# Fitting a nanobody to a SnoaL-like polyketide cyclase

How can a binder cover a largely greasy surface while also satisfying the polar groups scattered through it? This site on a SnoaL-like polyketide cyclase from Bacteroidales mixes methionine, leucine, proline and aromatic side chains with an aspartate and exposed backbone. Burying nonpolar atoms is generally favorable, but polar ones need new partners when they give up water.

Target sequence: MNTNRQLIEQFLQFINTGDAAIGKPIISDDVIFYAPTSPEPMKGFEGYMGVLAMMRGAMPDIQWKIEETISEGDKILVRYTMTGTQTQPLMGMPATGKKICVTAMNIYEFKDGKIIREHGLPDMFSLLMQLGVIPAPGQ

Starting nanobody: QVQLVESGGGLVQAGDSLRLSCAASGRTDGLHQVGWFRQAPGKERERVASIYASPDIADYADSVKGRFTISRDNAKRTLYLQMNTLKPEDTAVYYCAAVDPGFEVYWGQGTQVTVSS

Co-folded model of the target and the binder:
Amino acid sequence: MNTNRQLIEQFLQFINTGDAAIGKPIISDDVIFYAPTSPEPMKGFEGYMGVLAMMRGAMPDIQWKIEETISEGDKILVRYTMTGTQTQPLMGMPATGKKICVTAMNIYEFKDGKIIREHGLPDMFSLLMQLGVIPAPGQ
Amino acid sequence: QVQLVESGGGLVQAGDSLRLSCAASGRTDGLHQVGWFRQAPGKERERVASIYASPDIADYADSVKGRFTISRDNAKRTLYLQMNTLKPEDTAVYYCAAVDPGFEVYWGQGTQVTVSS
């Protein structure tokens, strides 16, 4: 059985490669996750793969780097730097060709050697401003 | 379809305090992140402070850390910016902003803050 810290390390490999064989053993079949792409929680490993594929499809060079972690019981907070170049459309936004460097904070919950919950908190203001899709107020 | 309306701006002297308010209306459930931006004449717009809708994690520009506090009242659908120890460099139009899950950004019309020395 892997420690929760080891699960985070493997999860990082999963999101940085998109390799389902890395992610599937460490993510509960009943995982629930929250992302800014929906007000409702999403469920299951296939839901995870869908969101990751959308992000990696829009930004094939996307990478997450762990900056720090804070652990308490069966929870770990991870602060990431997320980098990538948007070369394909994303959520209806046309390809911008722009590079991003954005902070994201994710809270993970663990049970029985697997991730059972994730709450993702990317800095969406920074993301959208760096992609140039936020118009300046008061033009 | 969220509307944001700022209030509380004005002319003050250096060292004074002001509290800005941003009233939100429309479909405000599900907002991801809300915040305050400012734009001084001839300068680029900058983020002053922001807070996630849940949980309440706040972020501040280095230039305002320790002087400004962002907060909100969910029952009143109102975002606040308490600005203490104001400096002439804080002179700007202050804008309220919000981001929803559809990657839509909503802006208020802005409120002028002028700090005289």
């Amino acid at each position: 059985m892997n420690t929760n810290r080891q699960l985070i390390e493997q999860f990082l490999q999963f999101i940085n490669t998109g390799d389902a064989a890395i992610g599937k053993p460490i993510i509960s079949d009943d995982v629930i996750f929250y992302a800014p792409t929906s007000p409702e929680p999403m469920k299951g490993f296939e839901g995870y793969m869908g969101v990751l594929a959308m992000m990696r499809g829009a930004m094939p060079d996307i990478q997450w780097k762990i900056e720090e972690t804070i652990s308490e019981g069966d929870k770990i907070l991870v602060r990431y730097t997320m980098t990538g170049t948007q070369t394909q459309p994303l959520m209806g936004m046309p390809a911008t060709g722009k590079k991003i460097c954005v902070t994201a904070m994710n809270i993970y919950e663990f049970k029985d050697g697997k991730i059972i919950r994730e709450h993702g908190l990317p800095d969406m203001f920074s993301l959208l401003m760096q992609l140039g899709v936020i118009p300046a107020p008061g033009q | 379809q969220v509307q944001l309306v700022e209030s509380g701006g004005g002319l003050v002297q250096a060292g004074d305090s002001l509290r800005l308010s941003c009233a939100a209306s429309g479909r405000t459930d599900g907002l991801h992140q809300v915040g305050w931006f400012r734009q001084a004449p001839g300068k680029e717009r900058e983020r002053v402070a922001s807070i996630y809708a849940s949980p309440d994690i706040a972020d501040y520009a280095d230039s305002v850390k320790g002087r400004f506090t962002i907060s909100r009242d969910n029952a009143k659908r109102t975002l606040y910016l308490q600005m203490n120890t104001l400096k002439p460099e804080d002179t700007a139009v202050y804008y309220c902003a919000a981001v929803d899950p559809g990657f839509e950004v909503y802006w208020g019309q802005g409120t002028q803050v002028t700090v005289s020395s």

All structures and binding outcomes here are computer predictions, not measurements. Residues are numbered sequentially along each chain rather than by an antibody scheme. Mutations are always in the binder, and each mutant is made from and compared with the current lead, initially the starting nanobody.

## 1. Gln33→Asp

Problem: What does Gln33→Asp do in CDR1?

Solution: Predicted binding is greatly reduced. Gln33 hydrogen-bonds to target Asp123 and the backbone of Met124 and Phe125, and rests against Phe125. The mutant has no reliable modelled pose, so its contacts are unknown, but a shorter, negative side chain plausibly suits this spot beside an aspartate poorly.

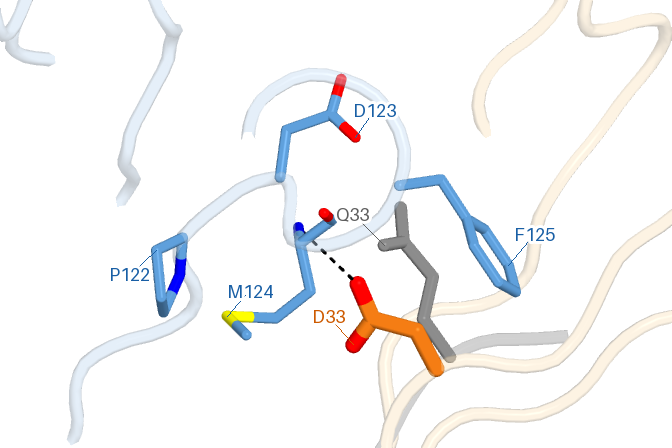
Gln33→Asp near target Asp123, Met124 and Phe125, with the old side chain gray, the new one orange and target residues blue. Throughout, dashed lines are the polar contacts of just the one model drawn; the text follows the consensus of the predictions, so the two can differ.

## 2. Gln33→Met

Problem: How does the uncharged replacement Gln33→Met fare?

Solution: It ranks far lower, again without a dependable pose. Methionine is close to glutamine in size but lacks its amide, which suggests that this position needs hydrogen bonding as well as reach.

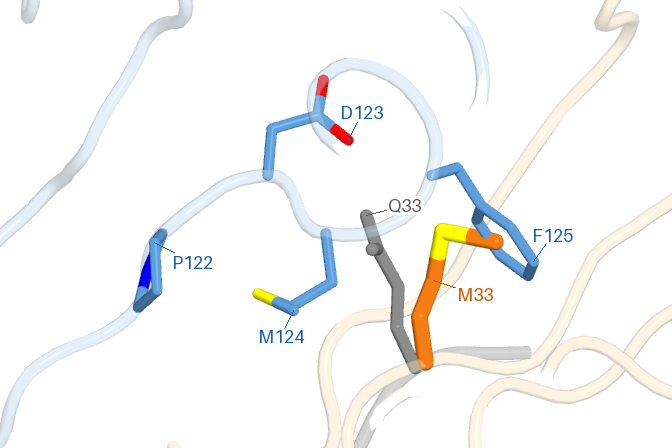
Gln33→Met, overlaid on the earlier design's pose, beside target Pro122 through Phe125.

## 3. Pro55→Val

Problem: What follows from Pro55→Val in CDR2?

Solution: The mutant is predicted to bind better and becomes the current lead. Valine lies against target Leu121, as proline does. Binder Ser54 gains a hydrogen bond to target His119, while binder His32 loses target Pro36. Removing proline's backbone constraint may let the loop settle more favorably.

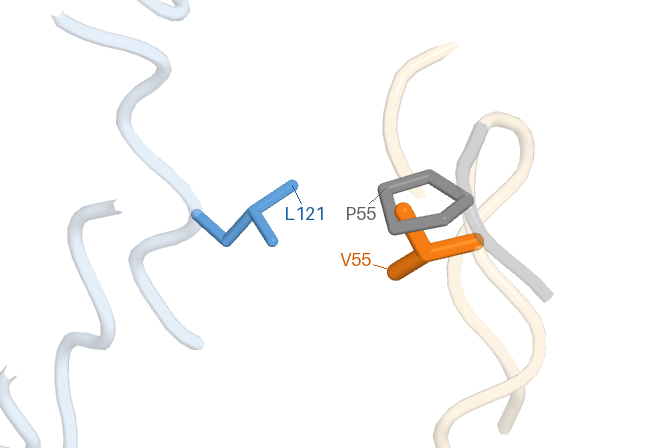
Pro55→Val next to target Leu121.

## 4. Positions 32, 54, 98 and 105

Problem: What happens with His32→Met in CDR1, Ser54→Tyr in CDR2, and Ala98→Thr and Val105→Met in CDR3?

Solution: Predicted binding is reduced. Met32 gives up histidine's hydrogen bond to the target Pro122 backbone, and Tyr54 trades the bond to target His119 for packing against His119 and Leu121. Binder Met105 shifts from target Ile134 to Phe125, Leu128 and Pro135, while position 98 stays marginal. The added nonpolar contact may not repay the lost hydrogen bonds.

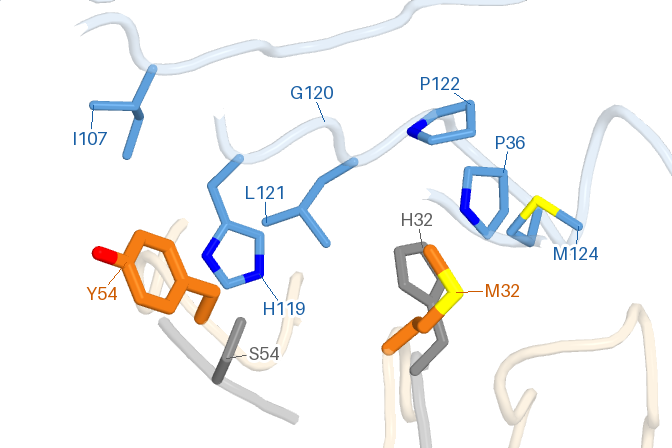
His32→Met and Ser54→Tyr among target Pro36, His119, Leu121 and Pro122.

## 5. Positions 30, 52, 101 and 103

Problem: How do Gly30→Glu in CDR1, Tyr52→Lys in CDR2, and Pro101→Leu and Phe103→Leu in CDR3 combine?

Solution: They are predicted to be very damaging. Lys52 keeps only target Leu121, losing tyrosine's backbone hydrogen bonds and its contact with target Met105 and Pro122. Leu101 lets go of target Thr37 and Ser38, and Leu103 of target Leu90, Met93 and Leu128. Glu30 finds no lasting partner. Several patches thin at once, so the blame cannot be assigned.

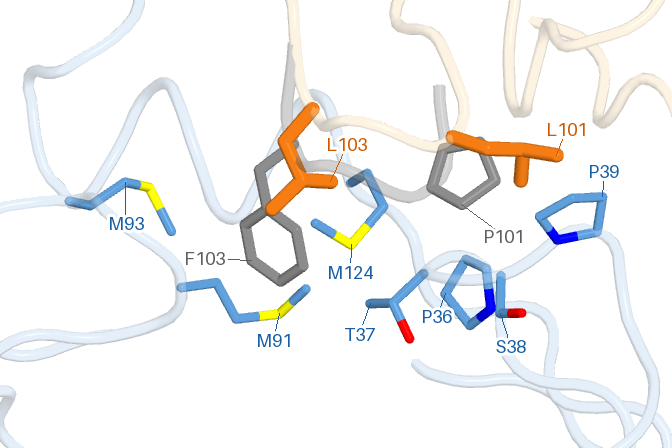
Phe103→Leu and Pro101→Leu with target Pro36, Pro39, Met91 and Met124.

## 6. Positions 52 and 103

Problem: What is the effect of Tyr52→Asp with Phe103→Met?

Solution: This mutant is predicted to bind much worse. Met103 retains most of phenylalanine's target partners, namely Leu90, Met91, Met124 and Leu128, but Asp52 only grazes target Leu121. Binder Ser54 and Ile57 also lose contacts. Replacing a ring with a small charged group on a nonpolar patch seems the likelier cause.

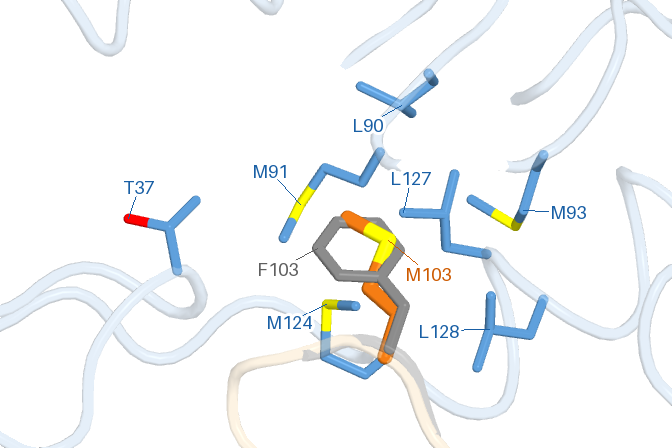
Phe103→Met amid target Leu90, Met91, Met93, Met124 and Leu128.

## 7. Positions 34 and 97

Problem: Where do Val34→Tyr in CDR1 and Ala97→Met in CDR3 leave the design?

Solution: It ranks far lower. Binder position 34 hardly reaches target Phe125 before or after, while Met97 keeps target Phe125 and adds Ile134. These contacts do not explain the drop, though the larger side chains might crowd the nanobody's own fold.

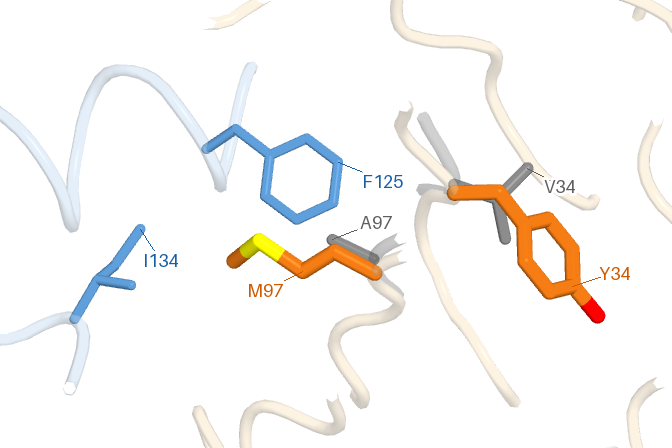
Ala97→Met and Val34→Tyr with target Phe125 and Ile134.

## 8. Positions 32, 54, 56 and 102

Problem: What comes of His32→Tyr, Ser54→Arg, Asp56→Gly and Gly102→Ser, spread over all three CDRs?

Solution: Predicted binding is improved, and all four pass into the current lead. Tyr32 preserves the hydrogen bond to the target Pro122 backbone and picks up Pro36. Arg54 still bonds to target His119, and also reaches target Tyr34 and the Gly120 backbone. Gly56 and Ser102 make little or no contact. Extending reach while keeping these polar links may be what helps, although binder Tyr52 loses a backbone bond and no mutation is tested alone.

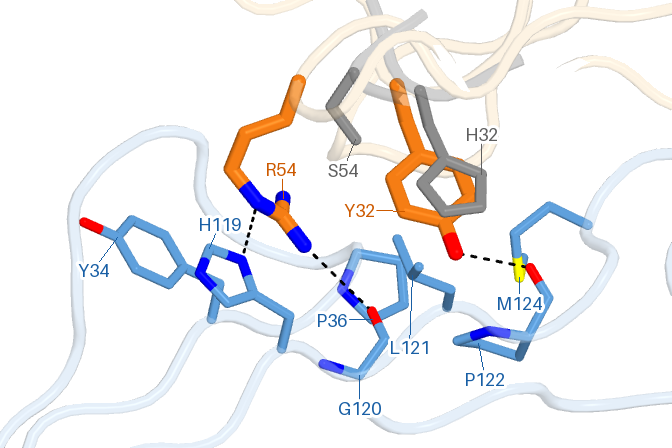
His32→Tyr and Ser54→Arg with target Tyr34, Pro36, His119, Gly120 and Pro122.

## 9. Positions 30, 54, 55 and 103

Problem: What if Gly30→Asp and Phe103→Ala accompany the reversions Arg54→Ser and Val55→Pro?

Solution: Predicted binding is sharply reduced. Of the hydrophobic target cluster around phenylalanine, Ala103 reaches only Leu128. Ser54 lacks arginine's hydrogen bonds and its contact with target Tyr34. Pro55 still meets target Leu121, and Asp30 is peripheral. Losses in both CDR2 and CDR3 probably contribute.

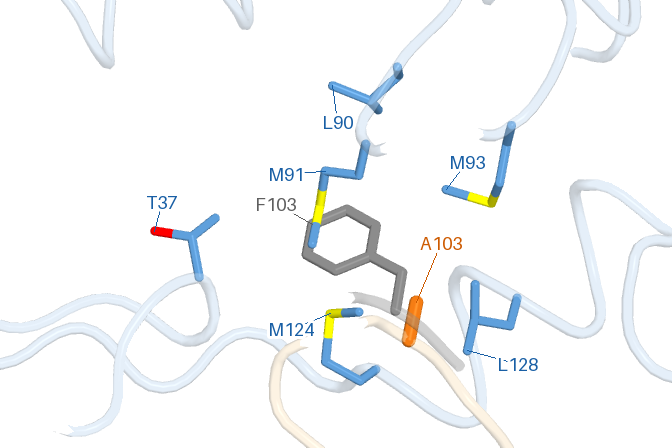
Phe103→Ala with target Leu90, Met91, Met93, Met124 and Leu128.

## 10. Positions 101 and 103

Problem: How does CDR3 respond to Pro101→Tyr and Phe103→Pro?

Solution: The pair is predicted to be advantageous and joins the current lead. Tyr101 lies along the target loop from Pro36 to Pro39, where proline meets only Thr37 and Pro39. Pro103 covers less than phenylalanine but holds target Met91, Met124 and Leu128. Binder Val55 and Ile57 both gain target Ile107. Broader loop coverage, perhaps with a backbone shaped by the relocated proline, may outweigh the smaller footprint at 103.

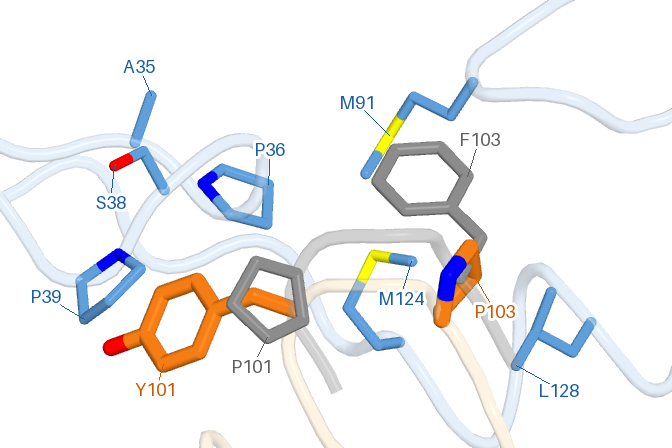
Phe103→Pro and Pro101→Tyr beside target Pro36, Pro39, Met91, Met124 and Leu128.

## 11. Positions 32 and 52

Problem: What do Tyr32→Arg and Tyr52→Trp do together?

Solution: The mutant ranks lower. Trp52 keeps tyrosine's packing and adds hydrogen bonds to the target backbone at Leu121 and Pro122. Arg32 bonds to the backbone of target Pro36 instead of Pro122, and no longer packs against Pro36 or Leu121. Binder Gln33 and Arg54 each lose a backbone bond too. This points tentatively to arginine as the liability.

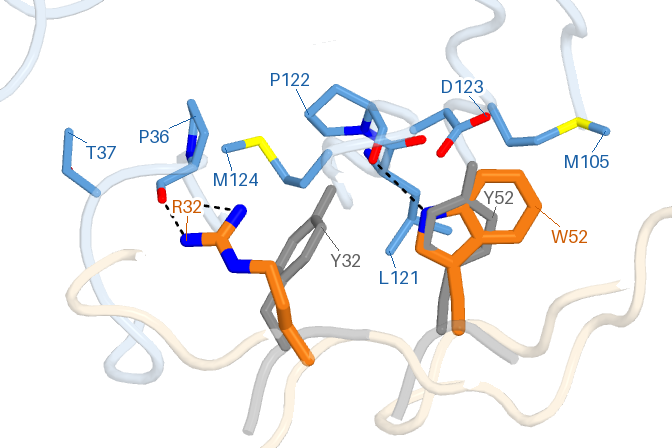
Tyr52→Trp and Tyr32→Arg around target Pro36, Met105, Leu121 and Pro122.

## 12. Positions 55, 58, 101 and 103

Problem: What results from Val55→Pro and Ala58→Pro in CDR2, plus Tyr101→Pro and Pro103→Ala in CDR3?

Solution: The set is predicted to be highly damaging. Pro55 loses target Ile107 and His119, Pro101 loses target Pro36, and Ala103 loses target Met91 and Met124. Position 58 stays off the interface, though proline could strain the backbone there. Reduced packing in both loops is a plausible cause.

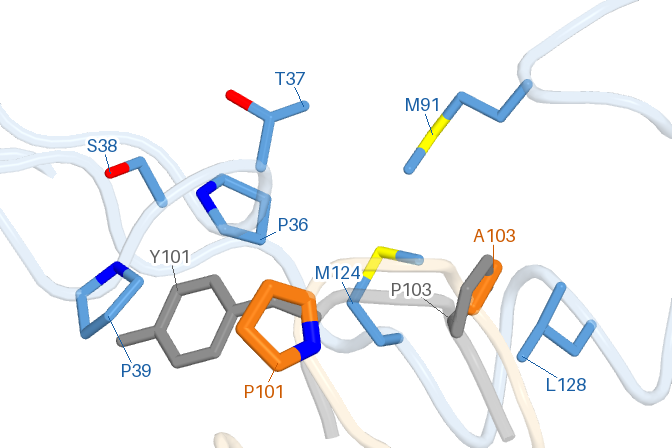
Tyr101→Pro and Pro103→Ala with target Pro36 through Pro39, Met91, Met124 and Leu128.

## 13. Positions 34, 50, 54 and 103

Problem: How does a mutant carrying Val34→Gln, Ser50→Asn, Arg54→Pro and Pro103→Ala compare?

Solution: It is predicted to bind worse. Pro54 touches target His119 and Leu121 but lacks arginine's contact with target Tyr34 and its bond to the Pro39 backbone. Ala103 again keeps only target Leu128. Asn50 in CDR2 loosens from target Phe125, and Gln34 stays marginal. The salt bridge from binder Arg47 to target Asp123 also disappears, which may add to the cost.

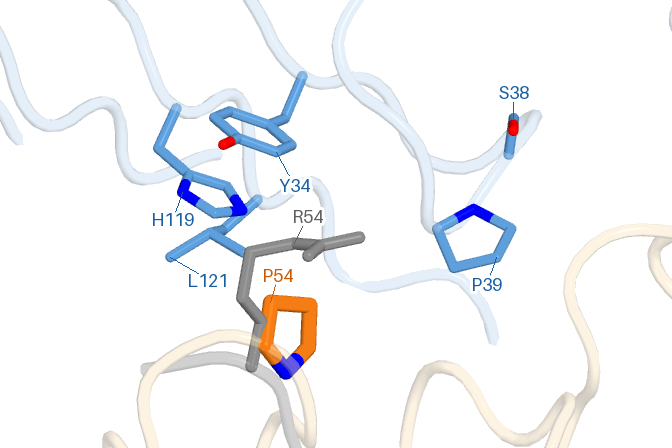
Arg54→Pro near target Tyr34, Pro39, His119 and Leu121.

## 14. Positions 34, 35, 52 and 102

Problem: What changes with Val34→Leu and Gly35→Leu in CDR1, alongside Tyr52→Trp and Ser102→Ala?

Solution: Predicted binding is essentially unchanged, and the current lead stays. Trp52 again keeps tyrosine's packing and adds backbone bonds. Binder Leu35, Val105 and Trp107 gain packing against target Phe125 as binder Gln33 and Ser50 lose it. Leu34 and Ala102 offer little contact. Gains and losses appear to cancel.

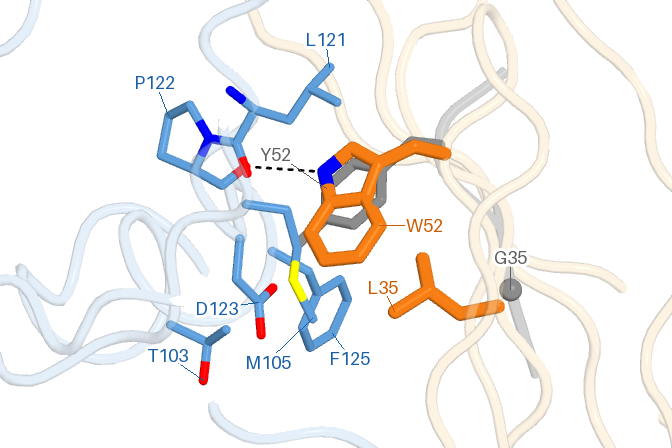
Tyr52→Trp and Gly35→Leu with target Met105, Leu121, Pro122 and Phe125.

## 15. Positions 32, 55, 103 and 105

Problem: What is the outcome of Tyr32→Thr, Val55→Gly, Pro103→Met and Val105→Asp?

Solution: The mutant ranks far lower. Thr32 merely brushes target Met124, without the Pro122 backbone bond, and Gly55 has no lasting contact. Met103 gains target Leu90 and Met93 but loses Leu128, while Asp105 sets a charge against target Ile134. Both the lost packing and that mismatch are likely costs.

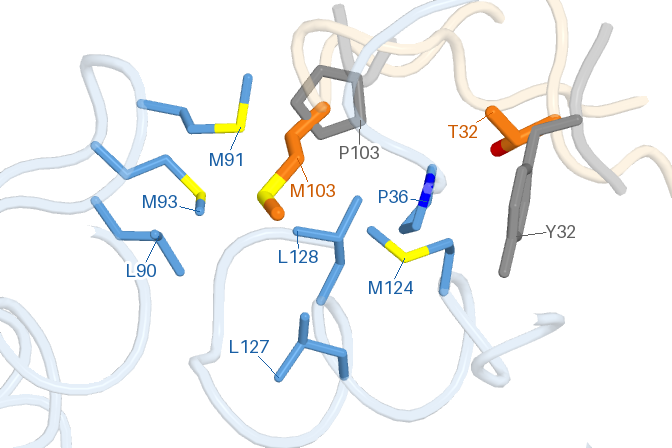
Pro103→Met and Tyr32→Thr among target Pro36, Leu90, Met91, Met93 and Met124.

## 16. Positions 33 and 101

Problem: How does Gln33→Glu fare when paired with Tyr101→Pro?

Solution: Predicted binding is strongly reduced. Glutamate has glutamine's shape and keeps the bond to the target Met124 backbone, but it loses those to Phe125 and Asp123 and brings negative charge close to that aspartate. Pro101 gives up target Pro36, and binder Arg54 changes partners. Repulsion is a likely contributor, though it is not isolated here.

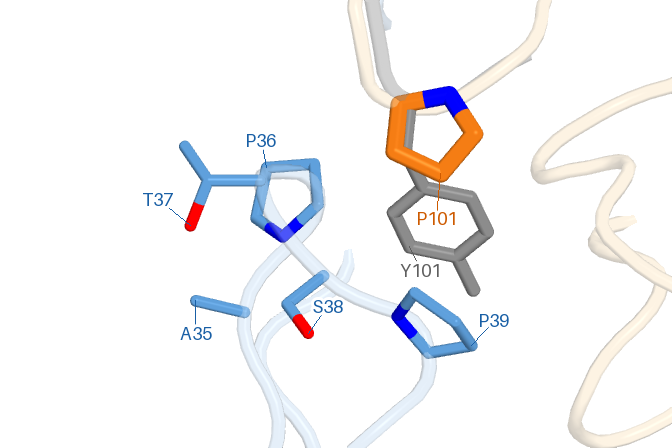
Tyr101→Pro along target Ala35 through Pro39.

## 17. Val99→Leu

Problem: What does Val99→Leu do in CDR3?

Solution: It is predicted to be tolerated, ranking about level with the current lead, and is not carried forward. Leucine keeps target Phe125 and adds Met124 and Leu128. Those extra contacts bring no evident predicted gain.

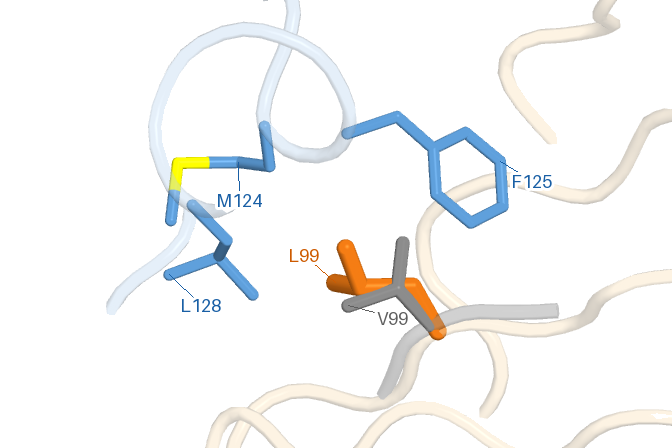
Val99→Leu beside target Met124, Phe125 and Leu128.

## What this target wants

The best design overall is mutant 10, which is predicted to bind far better than the start and has a confidently modelled interface. It carries His32→Tyr, Ser54→Arg, Pro55→Val, Asp56→Gly, Pro101→Tyr, Gly102→Ser and Phe103→Pro.

Final sequence: QVQLVESGGGLVQAGDSLRLSCAASGRTDGLYQVGWFRQAPGKERERVASIYARVGIADYADSVKGRFTISRDNAKRTLYLQMNTLKPEDTAVYYCAAVDYSPEVYWGQGTQVTVSS

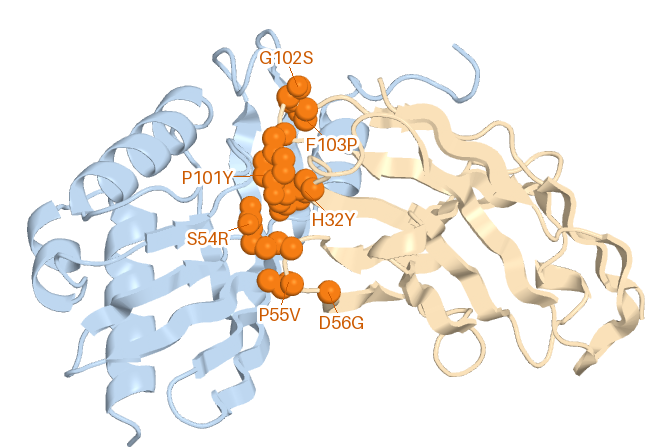
The final complex, with the target pale blue, the binder pale orange and side chains that differ from the start as orange spheres.

The predictions favor a polar center surrounded by nonpolar packing. At that center, binder Gln33 offers a neutral amide to target Asp123 and the adjoining backbone, while framework Arg47 supplies the opposite charge. Binder Phe37, Ala97 and Val99 surround target Phe125, and binder Val105 and Trp107 cover target Ile134.

Around it, they favor valine over proline at binder position 55. On the less direct evidence of combined mutations, they also favor an aromatic ring at 52, side chains that both pack and hydrogen-bond at 32 and 54, such as tyrosine and arginine respectively, and Tyr101 paired with Pro103.

The predictions argue most clearly against replacing Gln33 with an acidic or nonpolar residue. Lower-ranking combinations also suggest avoiding charge at 52 or 105, alanine at 103, small residues at 32 and 55, and simultaneous bulk at 34 and 97.